# Mutating a minibinder against an ArsR family regulator

A lone histidine, on a helix lined with arginines and small hydroxyl side chains, marked the binding site on this target, an ArsR family transcriptional regulator from Microbacteriaceae. All structures and binding outcomes here were computed, and none was measured in an assay.

Target sequence: MTHPFEVLAEPIRRRIVEVLAVGEHSAGQLADVIGHEFAVGRTSVSHHLRTLRDNDFVIVAVELSSRLYRLNPEALDQLDESVASLFDLWDQRYGYRYDRDPLPPESTTPRRSHRLHGEGSRLRRQAGMDPWQSR

Starting binder, 80 residues: GNYEYKFEVENKDGEIIKVEIGRHYNEVIINILVTEEQAKKIIEKIEKKFGDKVEIERDWKPYPDGTVWYTIFLDLKELQ

Predicted structure:
């Protein structure tokens, strides 16, 4: 399994993922669009699709003897986790001490620096629709 | 990819089949533009020769003349 960043380092594969994010496509449709855009042949596009499939970025559905490709939403989760782990390392540079008083040296309970920005919190700014407020 | 060749072959009935063959590392990929009748004959021969070592993919939509792209994937490590 190749790291998600390496899979998407290839511009052709990034573009395939972008096209599939808007809808299912066959290999022939992708070969037409991607092949023209990048001036590559059909076998090159087929190879990149296989690379994306083998790394779980795309799902192949077989419908009536034809194959349709679609984006695997779990690949987006893997990318998000990869980025989130970098943020975790960045936060652990100082932990969350910027926002808290340090623990006394005598404390045997170290603070867990885990607050995470945690998974998803960066996207949850929709608190404006907060339902706890009575209307 | 590593390389790719494009050519045409003529069958006994005078029909022209467009072929694109490429090698990408240990994988050979063959695209052929064929009618469903031509595809049936070709696929039958390929499956008889290679069995489960070959994967074959049909494109979604034929052209108005009834031809459609088929893609044949061969892993060179599987071919002995």
């Amino acid at each position: 399994m190749t790291h998600p960043f390496e899979v998407l380092a290839e511009p052709i594969r990034r573009r395939i993922v972008e096209v599939l994010a808007v809808g299912e496509h066959s290999a022939g449709q992708l070969a037409d669009v991607i092949g023209h855009e990048f001036a590559v042949g059909r076998t090159s596009v087929s190879h990149h699709l296989r690379t994306l499939r083998d790394n779980d970025f795309v799902i192949v559905a077989v419908e009536l003897s034809s194959r349709l490709y679609r984006l695997n939403p779990e690949a987006l989760d893997q990318l998000d986790e990869s980025v989130a782990s970098l943020f975790d390392l960045w936060d652990q540079r100082y932990g969350y001490r910027y926002d808290r008083d340090p623990l006394p040296p005598e404390s045997t309970t170290p603070r867990r620096s885990h607050r995470l920005h945690g998974e998803g919190s960066r996207l949850r700014r929709q608190a404006g629709m907060d339902p706890w407020q009575s209307r | 990819g590593n390389y790719e060749y494009k050519f045409e072959v003529e069958n006994k009935d005078g029909e022209i089949i467009k072929v694109e063959i490429g090698r990408h590392y240990n994988e050979v990929i063959i695209n052929i533009l064929v009618t469903e009748e031509q595809a049936k004959k070709i696929i039958e021969k390929i499956e008889k020769k290679f069995g489960d070592k070959v994967e074959i993919e049909r494109d979604w939509k034929p052209y108005p003349d009834g031809t459609v792209w088929y893609t044949i994937f061969l892993d060179l490590k599987e071919l002995q």

That histidine was the target's H47. The binder laid a sheet across its helix, with binder H24 and I29 against target T43 and H47, and binder E27 and E55 paired with target R50. Binder residues 57 to 60 reached a neighboring patch around target S66 and R67.

## Candidate 1: H24F and F73Y

With H24F and F73Y, predicted binding to the target got better, and this candidate became the running best. On the binder's second strand, H24 had hydrogen-bonded to target T43. Phenylalanine gave that up but still covered target T43, S44 and H47, which suggested that a nonpolar ring was enough there. Binder Y73 lay against target S46 and R50, as F73 had. Since the mutations came together, neither could claim the gain alone.

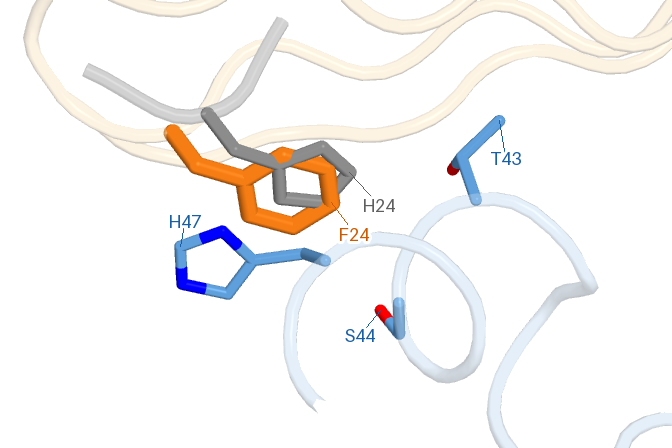
H24F beside target T43, S44 and H47, with the old side chain gray, the new one orange and target residues blue. In every panel, a dashed line is a polar contact in that particular model; a bond that most other predictions lack is treated as absent in the text.

## Candidate 2: I21H and E27P

Relative to the running best, I21H with E27P greatly weakened the predicted association. Binder E27 had formed a salt bridge with target R50 and a hydrogen bond with H47, whereas I21 only grazed target T43. The candidate could not be placed reliably on the target. Proline removes both the charge and a backbone NH, so it may have disturbed the third strand, though I21H could also have contributed.

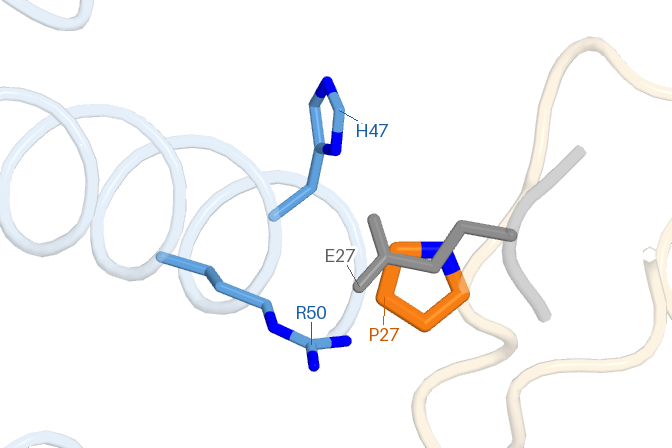
E27P laid onto the earlier design's pose, near target H47 and R50.

## Candidate 3: G22Q and I56Y

Applied to the running best, G22Q and I56Y strongly disfavored modelled binding. Binder G22 had hardly reached target T43, and binder I56 had hardly reached target R67, so lost contacts did not explain it. No dependable complex emerged. Perhaps the larger side chains crowded the interface or the binder's own fold.

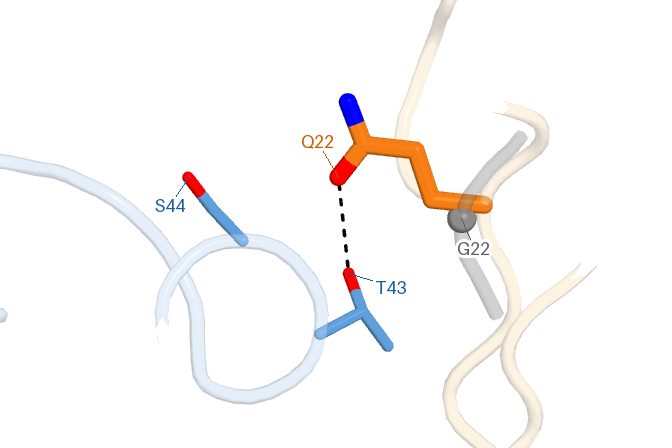
G22Q with target T43 and S44.

## Candidate 4: Y63D

When it came to Y63D, predicted binding stayed about where it was, and the mutation was not kept. This binder loop tyrosine had only brushed target R42, and aspartate made no consistent target contact. Placing an acid in the general vicinity of an arginine apparently did not suffice to pair them.

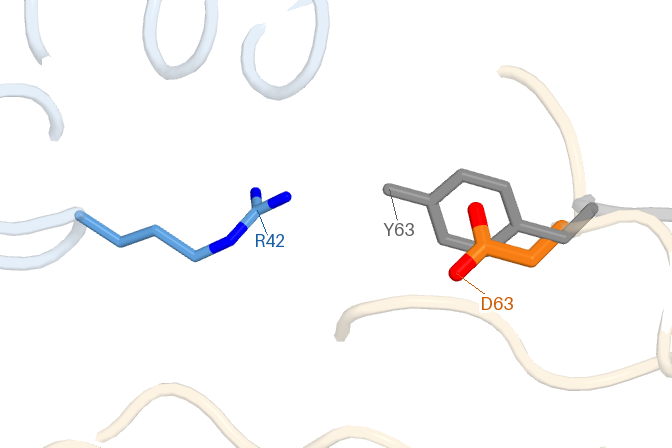
Y63D with target R42.

## Candidate 5: E4P

Compared with the running best, E4P weakened the computed association. From the binder's first strand, E4 had hydrogen-bonded to target T43 and to the backbone of G41 and S44. Proline kept only marginal contact with T43, and binder E27 lost its hydrogen bond to target H47. A carboxylate suits the exposed backbone NH groups at the start of a helix, which was probably what proline could not replace.

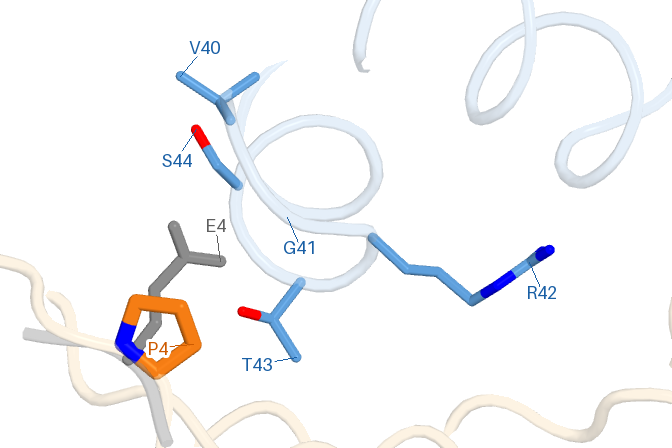
E4P beside the target stretch from V40 to S44.

## Candidate 6: I21V and F24D

Together, I21V and F24D heavily disfavored predicted binding, and the running best stood. The model settled on no trustworthy arrangement. Aspartate is short and charged, a plausible mismatch for the target surface of T43, S44 and H47 that binder F24 had covered. Binder I21 had little target contact, but the effect of shortening it could not be separated out.

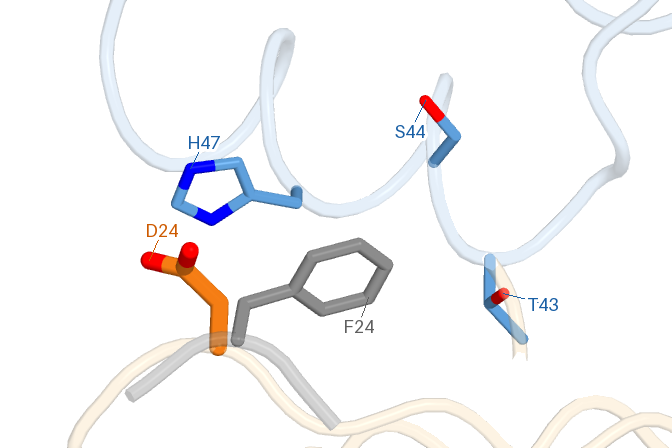
F24D with target T43, S44 and H47.

## Candidate 7: F24E and N31S

With F24E and N31S, modelled binding got much worse than that of the running best. Binder E24 still touched target H47 but no longer covered T43 or S44. Binder S31 kept the asparagine's contact with target R42 while losing its hydrogen bond to the T43 backbone. Both mutations thus withdrew from target T43, and either could have mattered.

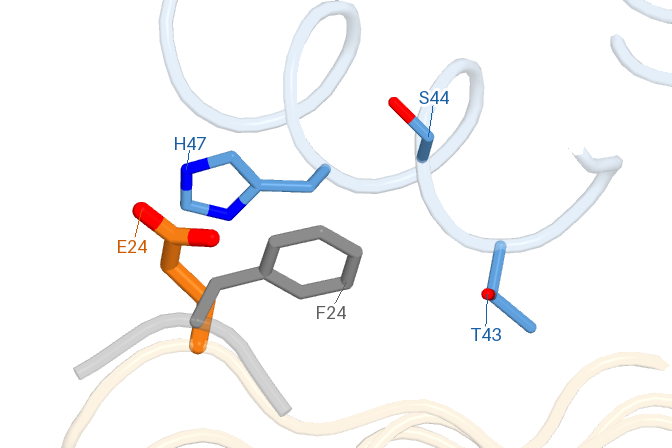
F24E with target T43, S44 and H47.

## Candidate 8: I21M and F24L

Against the running best, I21M and F24L sharply weakened the predicted association. The binder's placement became uncertain, leaving no new contacts to read. Both replacements were hydrophobic, so shape seemed to matter: leucine may have covered target T43, S44 and H47 less well than a flat ring, or methionine may have fitted poorly within the binder.

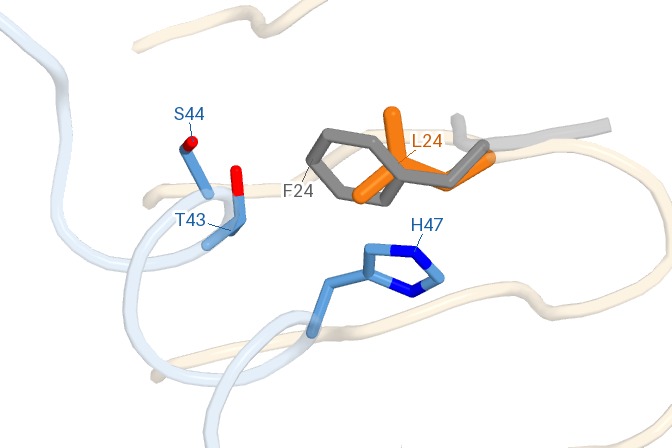
F24L with target T43, S44 and H47.

## Candidate 9: I29V and N31S

Applied to the running best, I29V and N31S favored predicted binding, and both were carried forward. On the binder's third strand, V29 stayed against target T43 and H47 but let go of S46. Binder S31 still met target R42, without the hydrogen bond to the T43 backbone. Meanwhile, binder D59 gained a salt bridge with target R42 and a backbone hydrogen bond to S66.

Smaller side chains may have let the sheet settle more comfortably over the helix. The presence of N31S here also pointed to F24E as the likelier problem in candidate 7.

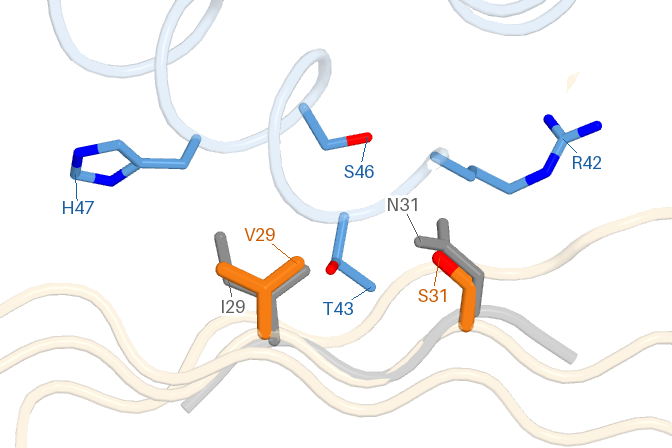
I29V and N31S with target R42, T43, S46 and H47.

## Candidate 10: R58V

As for R58V, computed binding got better, giving a new running best. Binder R58 had touched target S65 and hydrogen-bonded to S66, whereas V58 made a backbone hydrogen bond to target R67. Its neighbors shifted too: binder D59 engaged target A27 and binder W60 leaned on R67, although some contacts went, including the salt bridge from binder E55 to R67.

Valine favors strand geometry and may have aligned the binder's fourth strand with the target's strand. Removing a positive charge near an arginine-rich surface could also have helped.

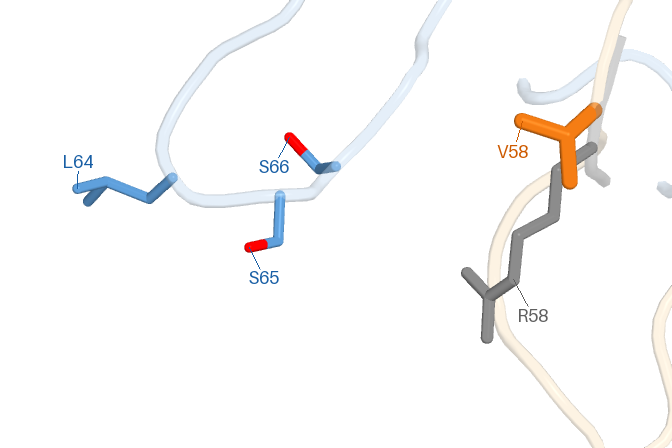
R58V with target L64, S65 and S66.

## Candidate 11: E27K and E55K

Relative to the running best, E27K and E55K weakened the predicted association. Both binder glutamates had paired with target R50, and E55 with R53 as well. Afterward, K27 rested against target H47 and K55 scarcely reached R50. Charge reversal was the likely cost, perhaps cushioned by new salt bridges from binder E20 to target R42 and binder E57 to target R50.

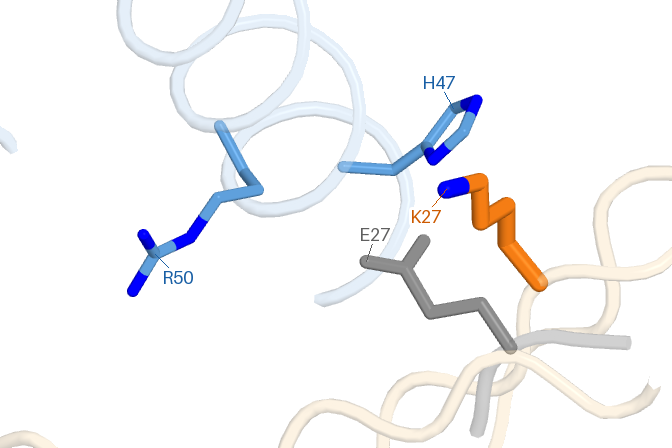
E27K with target H47 and R50.

## Candidate 12: E27W and Y73H

Introducing E27W and Y73H strongly disfavored modelled binding, so neither was kept. Binder W27 lay against target H47 and R50 but lacked the glutamate's hydrogen bond and salt bridge. In the running best, binder Y73 touched target R50 and hydrogen-bonded to the S46 backbone, and histidine did neither. Added bulk apparently could not make up for this loosened hold around R50.

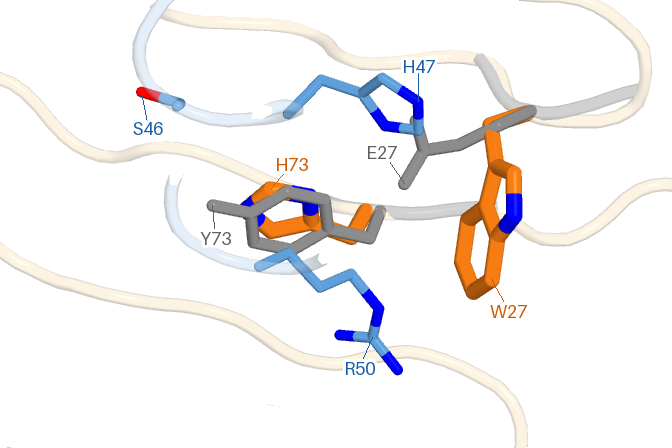
Y73H and E27W with target S46, H47 and R50.

## Candidate 13: K6R and Y73F

With K6R and Y73F, predicted binding remained roughly level, and the running best was retained. Either residue at binder position 6 only skimmed target G41. Binder F73 lost the hydrogen bond to the target's S46 backbone but kept its ring against S46 and R50. The hydroxyl therefore looked dispensable, indirectly suggesting that H24F had mattered more in candidate 1.

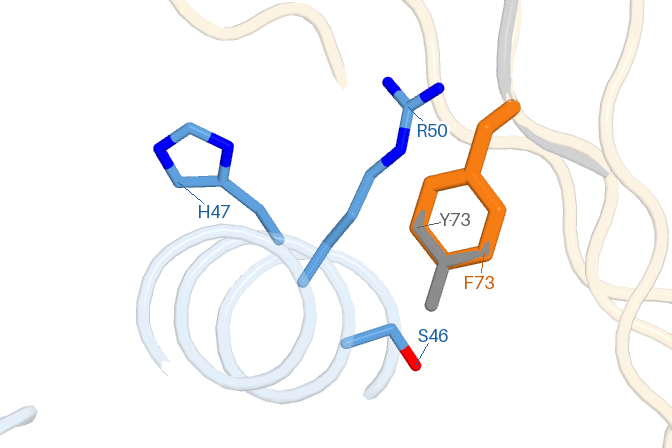
Y73F with target S46, H47 and R50.

## Candidate 14: F24D and W60Y

Compared with the running best, F24D and W60Y greatly weakened the computed association. Binder W60 had spread across target S66, R67 and L68, while F24 covered the target helix. The candidate had no reliable bound structure. Both patches were altered at once, and F24D had already accompanied a large loss, so little could be inferred about tyrosine at position 60.

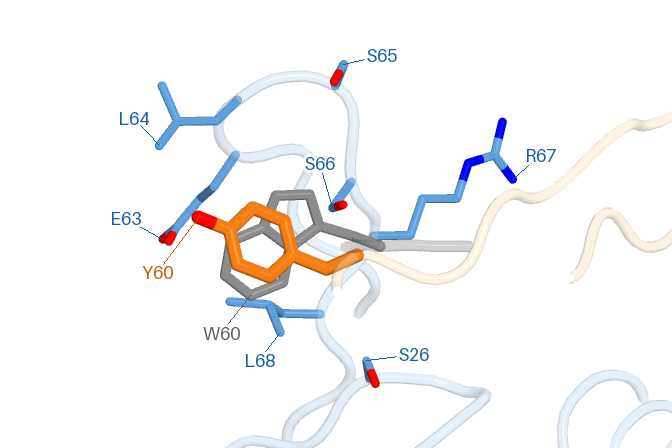
W60Y with target S26 and the stretch from E63 to L68.

## Candidate 15: F24E and V29I

On the running best, F24E and V29I heavily disfavored predicted binding. Binder E24 again reached only target H47, leaving T43 and S44, and binder E4 again lost its hydrogen bond to the S44 backbone. Binder I29 touched target H47 as well as T43. Because isoleucine had been tolerated there earlier, exchanging the ring for a charge was probably the main cost.

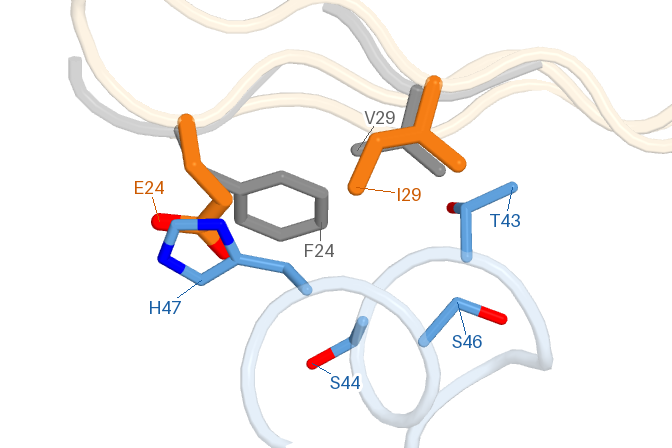
F24E and V29I with target T43, S44, S46 and H47.

## Candidate 16: E20I and E57A

When it came to E20I and E57A, modelled binding got far worse, and both were dropped. Binder E20 had hydrogen-bonded to the target's R42 backbone, while E57 paired with target R67 and hydrogen-bonded to Y69. No convincing complex was predicted. Neither nonpolar side chain could supply those interactions, though which loss mattered more remained open.

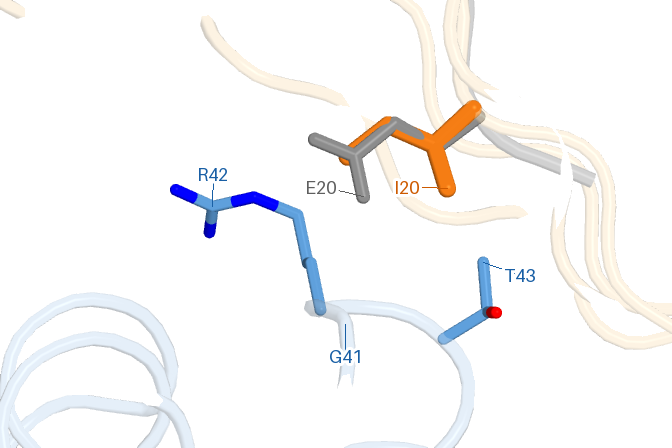
E20I laid onto the earlier design's pose, near target G41, R42 and T43.

## Candidate 17: S31Y

Relative to the running best, S31Y sharply weakened the predicted association. Binder S31 had touched only target R42, while tyrosine also reached T43 and hydrogen-bonded to S46. However, binder D59 lost its hold on target A27, and binder E20 traded its bond to the R42 backbone for a salt bridge. The large ring may have wedged the surfaces out of their preferred fit despite its added contacts.

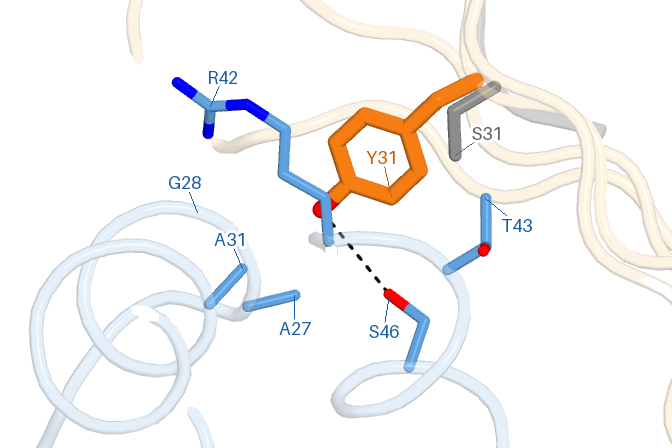
S31Y with target A27, G28, A31, R42, T43 and S46.

## Candidate 18: I21R

By itself, I21R strongly disfavored computed binding and was not kept. Binder I21 had minimal contact with target T43, and the candidate could not be positioned with confidence. Side chains alternate along a strand, so with binder residues 20 and 24 facing the target, residue 21 probably pointed into the binder's core. A closely fitted structural role would also agree with the losses in candidates carrying histidine, valine or methionine there.

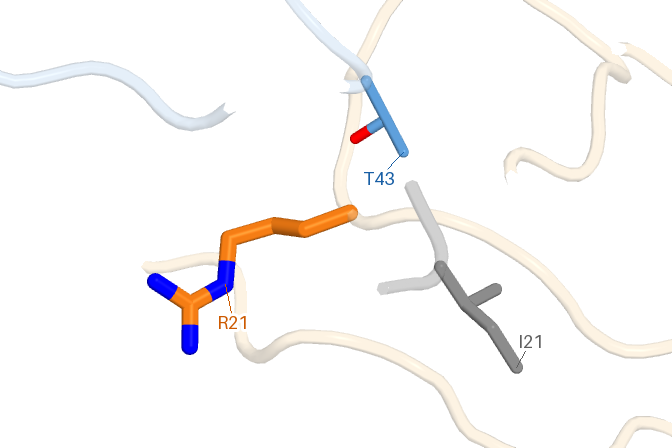
I21R laid onto the earlier design's pose, near target T43.

## Candidate 19: F24Y and E55D

With F24Y and E55D, predicted binding got much worse than that of the running best. Although both mutations were conservative, the bound arrangement became unreliable. The added hydroxyl may not have fitted beside target T43, S44 and H47, or the shorter acid may have fallen short of target R50 and R53. The pair did not distinguish these explanations.

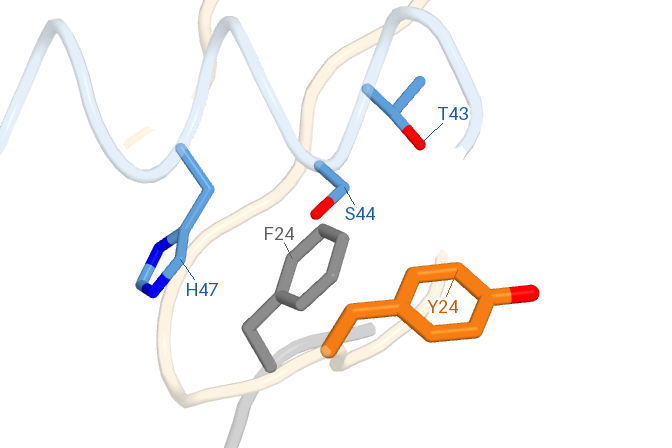
F24Y laid onto the earlier design's pose, near target T43, S44 and H47.

## The overall best: H24F, I29V, N31S, R58V and F73Y

Candidate 10 was the overall best, with a confidently modelled interface and far better predicted binding than the starting design.

Final sequence: GNYEYKFEVENKDGEIIKVEIGRFYNEVVISILVTEEQAKKIIEKIEKKFGDKVEIEVDWKPYPDGTVWYTIYLDLKELQ

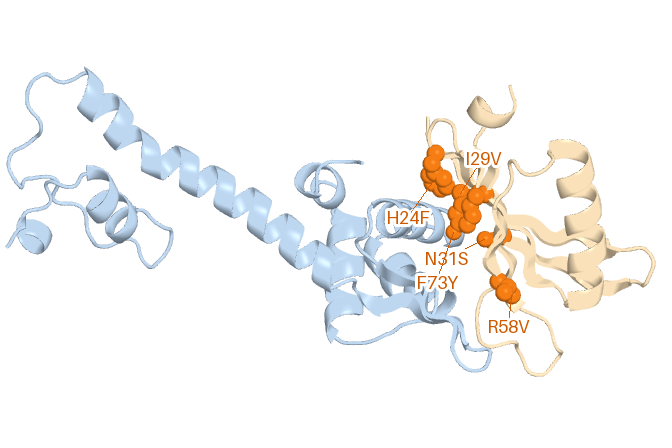
The whole final complex, with the target pale blue, the binder pale orange and side chains that differ from the start as orange spheres.

## What this target wants from a binder

Over the target's T43, S44 and H47, the predictions favored phenylalanine at binder position 24, with the compact V29 and S31 nearby. Either phenylalanine or tyrosine served at binder position 73, against target S46 and R50.

Around that center they favored acids: binder E4 at the start of the target helix, E27 and E55 toward target R50 and R53, and E20 and E57 toward target R42 and R67. Of these, only E4 was tested alone. Along the target's strand they preferred valine to arginine at binder position 58, with binder D59 meeting target A27 and G28 and binder W60 covering target S66 to L68.

The predictions argued against proline at binder position 4, a bulky ring at 31 and lysines facing target R50. Every candidate that replaced binder F24 fared much worse, though always with a second mutation present. They also favored leaving binder I21 alone, probably because it supported the fold that presented the interface.